# Designing a minibinder for 7-methyl-GTP pyrophosphatase

An exposed β-strand poses a chemical problem: its polar groups are already well served by water, and a binder must repay the cost of displacing that water. This site on Halobacteriovorax 7-methyl-GTP pyrophosphatase is such a strand, with a mix of polar, charged and hydrophobic side chains along and around it. All structures and binding outcomes here are computed, not measured.

Target sequence: MEIILASTSPYRREQLQRIVSDFESLPPGIDEDSFKDSITEPHQLAQKLSYEKARSVLDKRPNAFVIGGDQVLSIEGEILGKPGTEQKATQQLQRLSGKTHQLITATTYMSANFCETITIVAKMKMRSLKSDQIESYIKKEGPLSCCGSYMLERSGIALFESIECEDYTAIIGLPLMSSASVLMKNGLSIF

Starting 65-residue binder: QLYNFPMPNGSTITLPLPFIIKRYEEWLARRAAAGGGAPDDADSEEAQQEAYLGRRMEEFLRRLQ

Computed backbone of the complex, before any changes:
Amino acid sequence: MEIILASTSPYRREQLQRIVSDFESLPPGIDEDSFKDSITEPHQLAQKLSYEKARSVLDKRPNAFVIGGDQVLSIEGEILGKPGTEQKATQQLQRLSGKTHQLITATTYMSANFCETITIVAKMKMRSLKSDQIESYIKKEGPLSCCGSYMLERSGIALFESIECEDYTAIIGLPLMSSASVLMKNGLSIF
Amino acid sequence: QLYNFPMPNGSTITLPLPFIIKRYEEWLARRAAAGGGAPDDADSEEAQQEAYLGRRMEEFLRRLQ
Repeated sequence: MEIILASTSPYRREQLQRIVSDFESLPPGIDEDSFKDSITEPHQLAQKLSYEKARSVLDKRPNAFVIGGDQVLSIEGEILGKPGTEQKATQQLQRLSGKTHQLITATTYMSANFCETITIVAKMKMRSLKSDQIESYIKKEGPLSCCGSYMLERSGIALFESIECEDYTAIIGLPLMSSASVLMKNGLSIF
Repeated sequence: QLYNFPMPNGSTITLPLPFIIKRYEEWLARRAAAGGGAPDDADSEEAQQEAYLGRRMEEFLRRLQ
């Protein structure tokens, strides 16, 4: 089975390597901004983007089994993107402070004869943070390219009181428990 | 054209319509081969999830009539 990851993310590639010994990574050929402008419901956006990324690669490689993904951060129904600046990163962490937000990870598995998108939601309960704590975190980590303005795999984990997720690997970008199940259903021997 | 099926484990499965039809027909064929009833090995969580999805797809397709 020819497996292709429709992503240039090194995190998703490293994750998939844990369960698939041989696969290719290709960049998805889609205009994400056009979907973000028209889809405001966070689950639908993540689901649609993951689907279109997988489809874009399958169109180029029609005999492959393609995995595409997208992750959306939602707080009280609002989607948060990458902050880009320290000022916007501060505003995001102020917005998230003391609240529970969602990381919505949608992953699409697609071939000529199979199509399934799986959505996994992580509930992320952030501590109440003071302004000087927010400033210190941003200076230390520089999380300007990260949605929500935190880097969970680094010291950003200390920002949280609790995390609830049925497949914790989804938080990083690719749900490995679900991916293993779908791949084995489609003929991959992992064991 | 993507349709959502919330699952008991908290995840959501999303399918395009042609694949709902295809997967539902495959599920019916597996049930018929197993003797028509659904007393599968109910101790398997995977089998329970598949049966749940099959019933949700059936309800969905009936509403499209």

Each variant carries mutations in the binder and is compared with the parent sequence, the best design up to that point.

## Ile13Thr

Binder Ile13, in the second strand, rests against target Glu116. Does Ile13Thr impair binding?

Prediction: No, binding is left about intact, and the parent sequence stays. Threonine keeps the contact, perhaps because it shares isoleucine's strand-friendly β-branching.

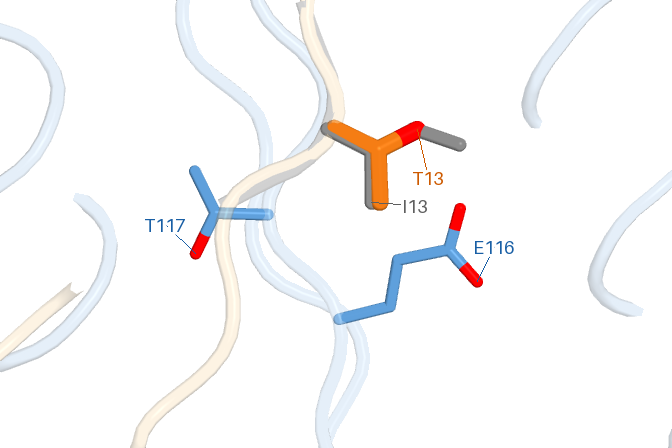
Ile13Thr near target Glu116 and Thr117, with the old side chain gray, the new one orange and target residues blue. Only one of the repeated predictions is pictured each time, with dashes for its possible hydrogen bonds; the text counts only contacts that most of the models share.

## Asn4His, Gly10Lys, Ser11Asn and Phe19Tyr

Binder Asn4 hydrogen-bonds to target Gln47, Gly10 grazes target Glu166, and Ser11 makes a backbone hydrogen bond to that glutamate. In the binder's first helix, Phe19 lies against target Asn113, Phe114 and Cys115. Is there any binding benefit from these mutations?

Prediction: None. They are a large liability. The model cannot place this variant reliably, and no single mutation can be blamed.

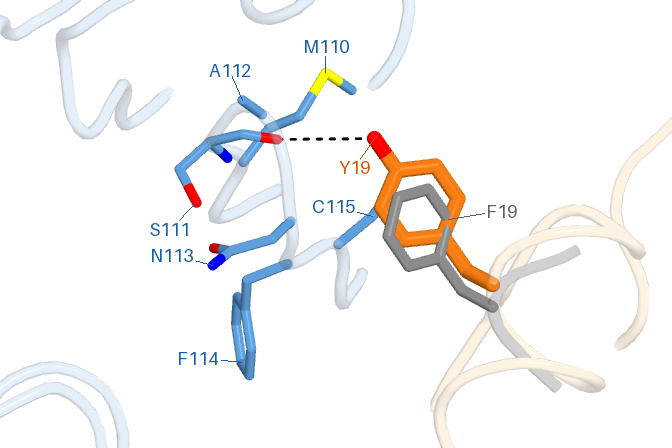
Phe19Tyr beside target Asn113, Phe114 and Cys115.

## Leu2Phe, Asn9Asp, Thr12Ser and Glu50Leu

Binder Leu2 leans on target Lys48 and Tyr51, and Thr12 pairs its backbone with target Thr119. Binder Asn9 and Glu50 brush target Glu166 and Lys185, respectively. In terms of binding, is this variant an improvement or a regression?

Prediction: A large regression, with no dependable binding mode. Aspartate near a glutamate could be repulsive, and serine favors strands less than threonine, but neither effect is isolated.

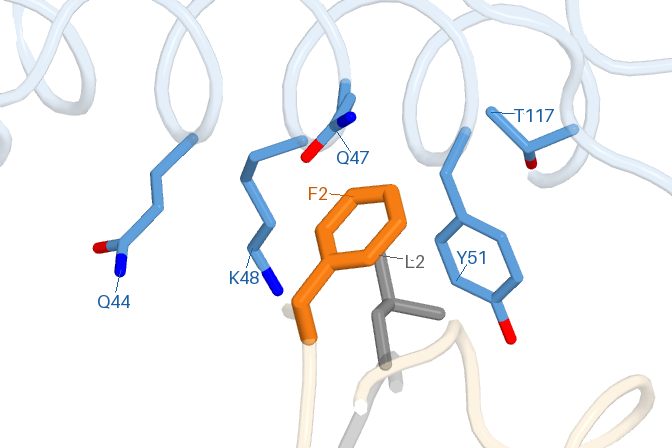
Leu2Phe near target Gln47, Lys48 and Tyr51.

## Leu2Asn, Asn9Met, Ser11Met and Ile13Met

Binder Leu2 contacts target Lys48 and Tyr51, Asn9 and Ser11 adjoin target Glu166, and Ile13 meets target Glu116. Do these mutations impair binding?

Prediction: Yes, severely. The variant's position on the target is uncertain, so contacts cannot identify the cause.

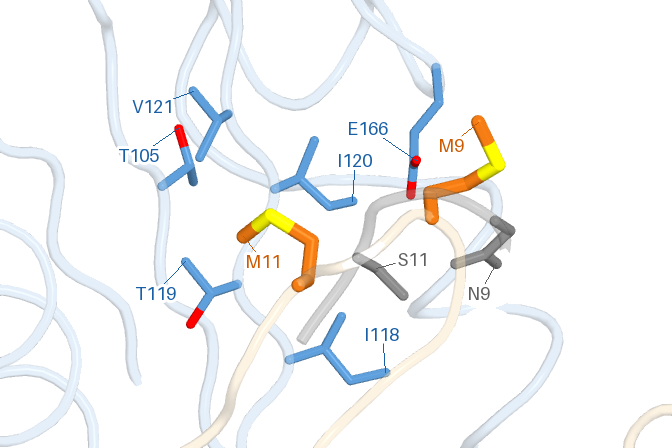
Asn9Met and Ser11Met, laid onto the parent's pose, near target Ile118, Ile120 and Glu166.

## Arg23Ser

Binder Arg23, in the first helix, forms a salt bridge with target Glu116 but also sits near the positive target Lys185. Does binding gain anything from Arg23Ser?

Prediction: No. It is a serious liability, and no convincing complex emerges. Serine is short and uncharged, which suggests that the salt bridge is worth more than relief from the nearby like charge.

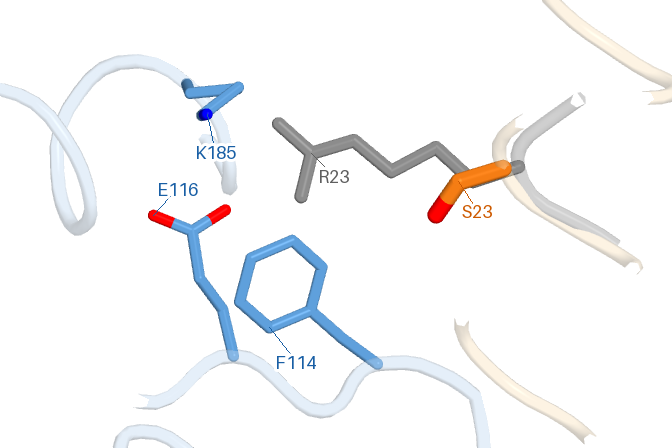
Arg23Ser, laid onto the parent's pose, with target Phe114, Glu116 and Lys185.

## Asn9Ser

Binder Asn9, in a loop, only skims target Glu166. Is Asn9Ser an improvement or a regression?

Prediction: Neither. It performs on par, and the parent sequence is kept. Serine's contact is just as faint, so this peripheral swap of small polar residues probably changes little.

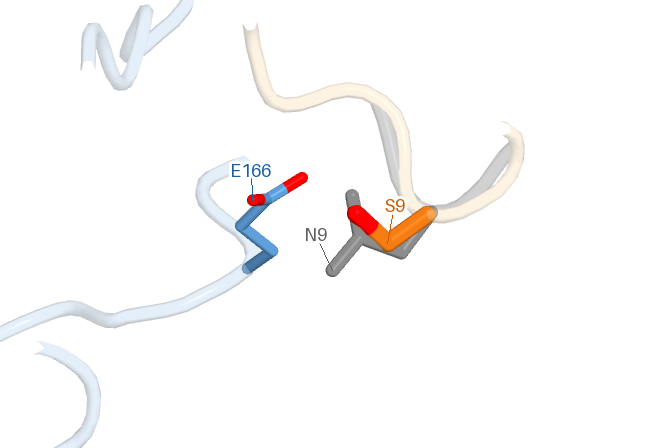
Asn9Ser beside target Glu166.

## Asn9Asp, Pro16Arg, Phe19Tyr and Glu50Val

Binder Pro16 sits against target Cys115, and Phe19 covers target Asn113 to Cys115. Binder Asn9 and Glu50 lightly touch target Glu166 and Lys185, respectively. Is binding impaired by this set?

Prediction: Yes, greatly, and the model finds no trustworthy arrangement. Arginine and tyrosine may disturb the packing around target Cys115, though the other mutations could contribute.

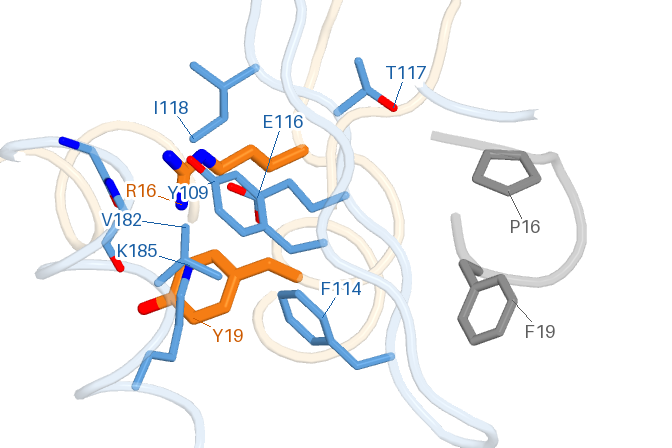
Phe19Tyr and Pro16Arg, laid onto the parent's pose, near target Phe114, Glu116 and Lys185.

## Thr12Ile

Binder Thr12, in the second strand, is hydrogen-bonded backbone to backbone with target Thr119. Any binding benefit from Thr12Ile?

Prediction: Yes, a benefit, and this variant becomes the parent sequence. Isoleucine keeps the pairing and adds side-chain contact with target Thr119. It probably preserves the strand's shape while offering more nonpolar surface.

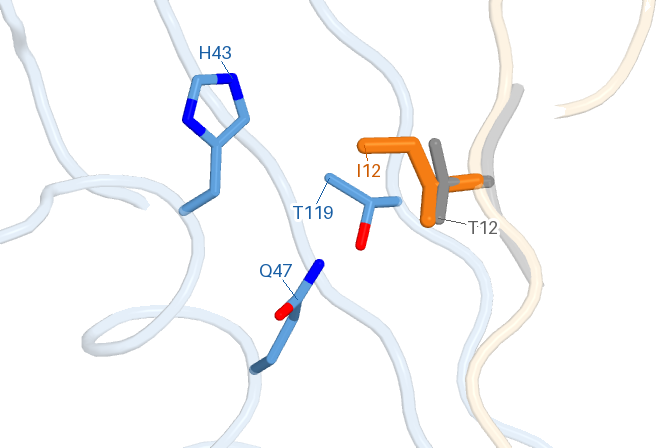
Thr12Ile with target His43, Gln47 and Thr119.

## Phe19His

Binder Phe19 spreads its ring across target Asn113, Phe114 and Cys115. For binding, is Phe19His an improvement or a regression?

Prediction: A large regression. Histidine still touches target Phe114 and Cys115 and hydrogen-bonds to the latter's backbone, but loses Asn113. The new bond probably fails to repay the cost of taking a polar ring out of water.

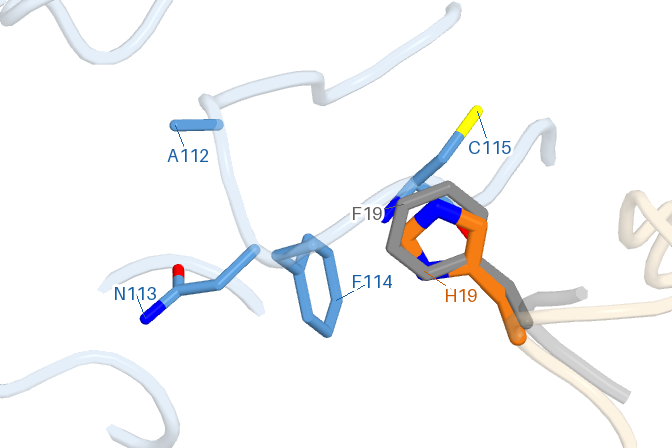
Phe19His against target Asn113, Phe114 and Cys115.

## Thr14Pro

Binder Thr14 both pairs its backbone with target Thr117 and nestles against it. Does Thr14Pro impair binding?

Prediction: Yes, badly, leaving no reliable docked structure. Proline lacks a backbone NH and distorts strands, so it likely breaks the pairing.

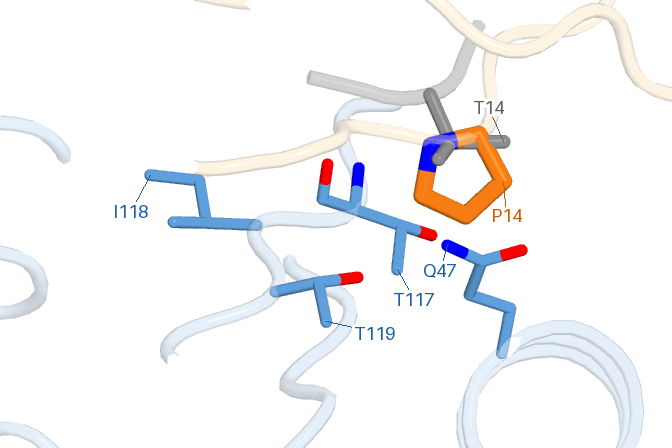
Thr14Pro, laid onto the parent's pose, near target Thr117, Ile118 and Thr119.

## Gly10Pro, Ser11Asn, Pro16Arg and Glu50Leu

Binder Gly10 grazes target Glu166, and Ser11 now only brushes target Thr119, Ile120 and Glu166. Binder Pro16 contacts target Cys115, while Glu50 skims target Lys185. Does binding benefit from this combination?

Prediction: No, it suffers heavily, and the variant has no well-defined placement. Proline may strain the start of the strand where glycine is flexible, but that effect is not tested alone.

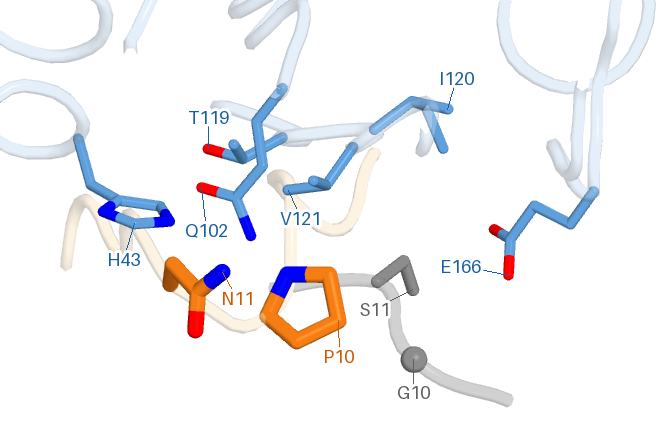
Ser11Asn and Gly10Pro, laid onto the parent's pose, near target Thr119, Ile120 and Glu166.

## Phe19Met

Binder Phe19 again starts out against target Asn113, Phe114 and Cys115. Is Phe19Met an improvement or a regression?

Prediction: Neither. It roughly matches the parent sequence, which stays. Like histidine, methionine keeps target Phe114 and Cys115 and loses Asn113. Their different outcomes suggest that nonpolar character matters more here than a ring or the Asn113 contact.

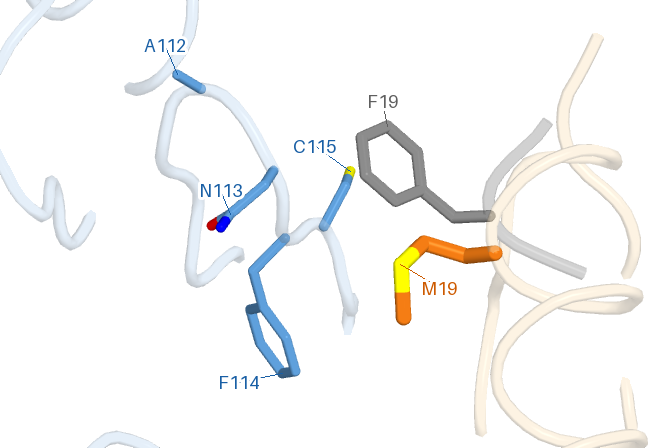
Phe19Met against target Asn113, Phe114 and Cys115.

## Leu2Trp

Binder Leu2, in the N-terminal loop, rests on target Tyr51. Does Leu2Trp impair binding?

Prediction: Yes, binding is impaired. Tryptophan still meets target Tyr51, and binder Glu50 gains a salt bridge with target Lys185, but binder Asn4 loses its hydrogen bond to target Gln47. The bulky ring may shift this end of the binder.

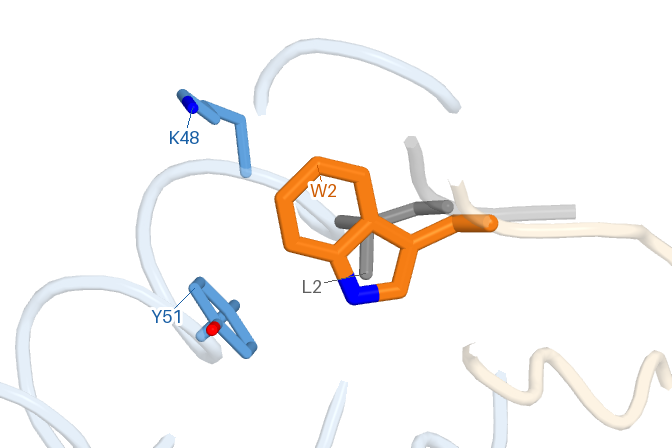
Leu2Trp beside target Lys48 and Tyr51.

## Ser11Tyr

Binder Ser11, in the second strand, makes only glancing contact with target Thr119, Ile120 and Glu166. Is there any binding benefit from Ser11Tyr?

Prediction: Yes, binding improves, and the variant becomes the parent sequence. Tyrosine lies against target Ile118, Ile120 and Glu166, and binder Ile13 now reaches target Ile118 too. The ring likely covers hydrophobic surface that serine is too small to shield.

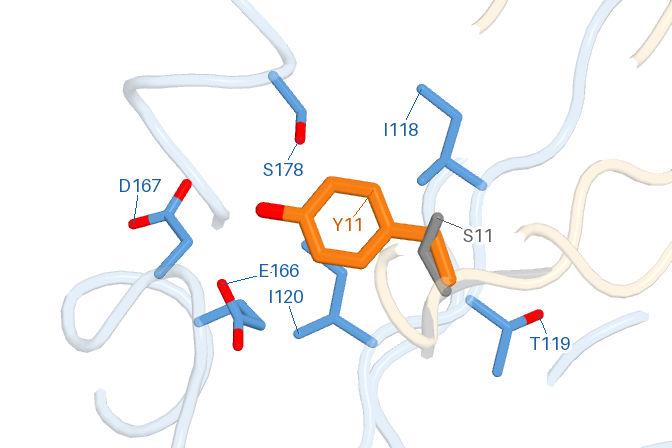
Ser11Tyr with target Ile118, Ile120 and Glu166.

## Ile12Arg

Binder Ile12 engages target Thr119 through both backbone and side chain. Is Ile12Arg an improvement or a regression?

Prediction: A large regression. The backbone pairing survives, but the side-chain packing goes. Binder Ile13 also loses target Ile118, and binder Glu46 loses a hydrogen bond to target Ser181. A long, charged side chain seems to fit worse here than a compact, branched one.

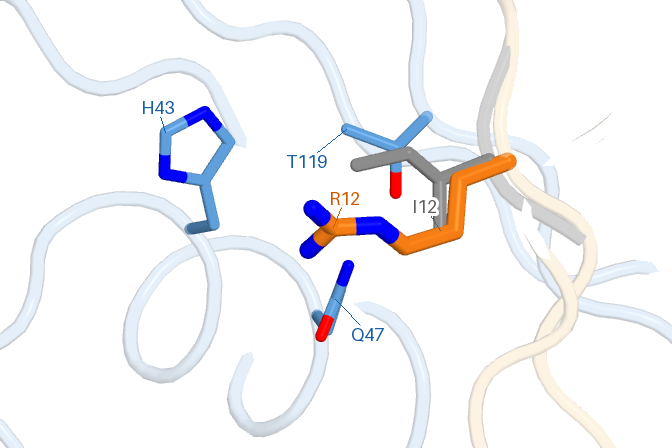
Ile12Arg with target His43, Gln47 and Thr119.

## Tyr11Ser, Ile12Thr, Asp40Ala and Glu45Ala

Binder Tyr11 covers target Ile118, Ile120 and Glu166, and Ile12 pairs with and presses on target Thr119. Binder Asp40 and Glu45 have no lasting target contacts. Do these mutations impair binding?

Prediction: Yes, greatly. Binder Ser11 and Thr12 make backbone hydrogen bonds but lack the packing. Binder Asn4, Ile13 and Glu46 lose target Gln47, Ile118 and Ser181, respectively, although binder Glu50 gains a salt bridge with target Lys185. Undoing two earlier gains is the likely cause, but the alanines are not tested separately.

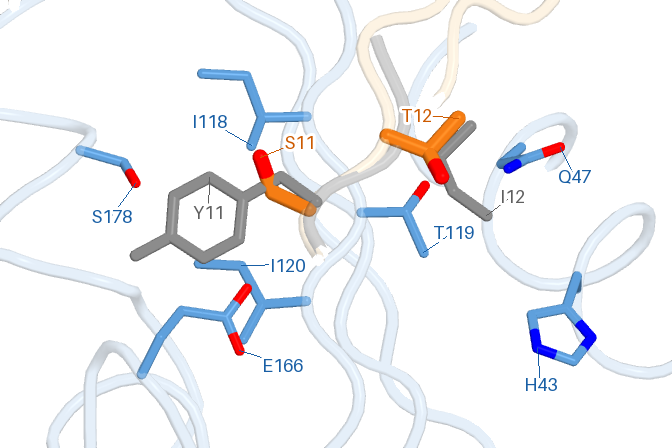
Tyr11Ser and Ile12Thr near target Ile118, Thr119, Ile120 and Glu166.

## Thr14Ser, Leu15Met, Gly37Ala and Gly54Ala

Binder Thr14 pairs with and rests on target Thr117, and Leu15 lies against target Glu116. Binder Gly37, in a loop, and Gly54, in the second helix, make no persistent target contact. Any binding benefit from this set?

Prediction: Yes, a benefit, and all four mutations are carried forward. Binder Ser14 keeps only the backbone pairing, and Met15 just grazes target Cys115. Binder Leu2 gains target Gln47 and Pro16 gains target Tyr51, while Asn4 loses its hydrogen bond to Gln47, Ile12 its packing on target Thr119, and Ile13 its contact with target Ile118. These mixed changes do not explain the gain. Alanine may steady the second helix, but no mutation can take individual credit.

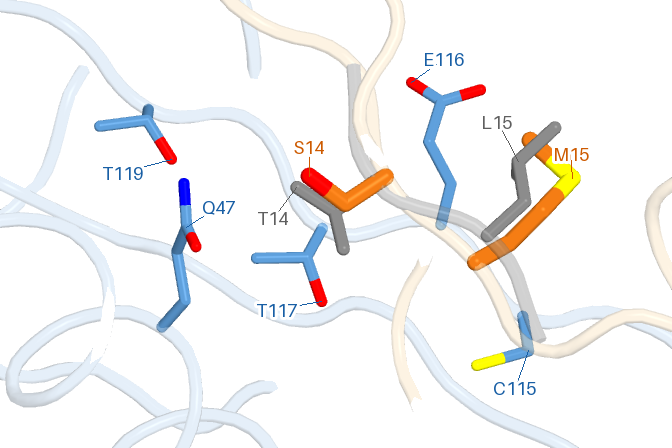
Thr14Ser and Leu15Met near target Cys115, Glu116 and Thr117.

## The final design

The best design overall carries Ser11Tyr, Thr12Ile, Thr14Ser, Leu15Met, Gly37Ala and Gly54Ala. It is predicted to bind far better than the starting binder, and its interface is modelled with confidence.

Final sequence: QLYNFPMPNGYIISMPLPFIIKRYEEWLARRAAAGGAAPDDADSEEAQQEAYLARRMEEFLRRLQ

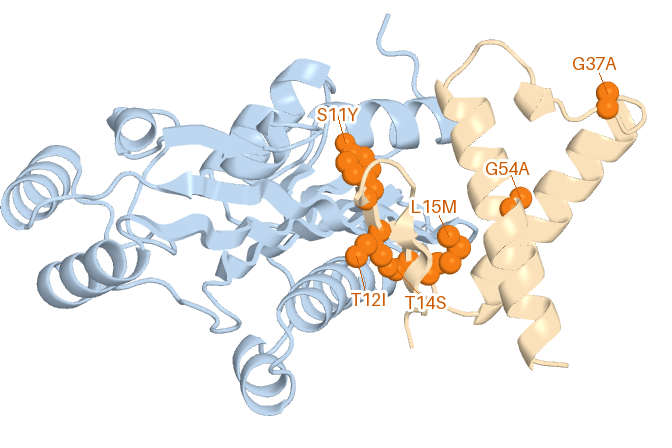
The final complex, with the target pale blue, the binder pale orange and side chains that differ from the start as orange spheres.

## What does this target want from a binder?

The predictions favor a strand whose backbone pairs with target Thr119 and Thr117 through binder positions 12 and 14. Along it, they favor tyrosine at 11 to cover target Ile118 and Ile120, and branched, nonpolar isoleucine at 12. Position 13 accepts isoleucine or threonine, and 14 holds threonine or, alongside other mutations, serine.

Beyond the strand, they favor nonpolar phenylalanine or methionine at binder position 19, against target Phe114 and Cys115, and arginine at 23 to pair with target Glu116. Binder Leu2 and Pro16 contact target Tyr51 in the final model, while Lys22 meets target Asn113 and Glu46 hydrogen-bonds to target Ser181.

The predictions argue against tryptophan at binder position 2, arginine at 12, proline at 14, histidine at 19 and serine at 23. An added hydrogen bond or salt bridge does not by itself ensure better predicted binding, since several poorer variants gain one.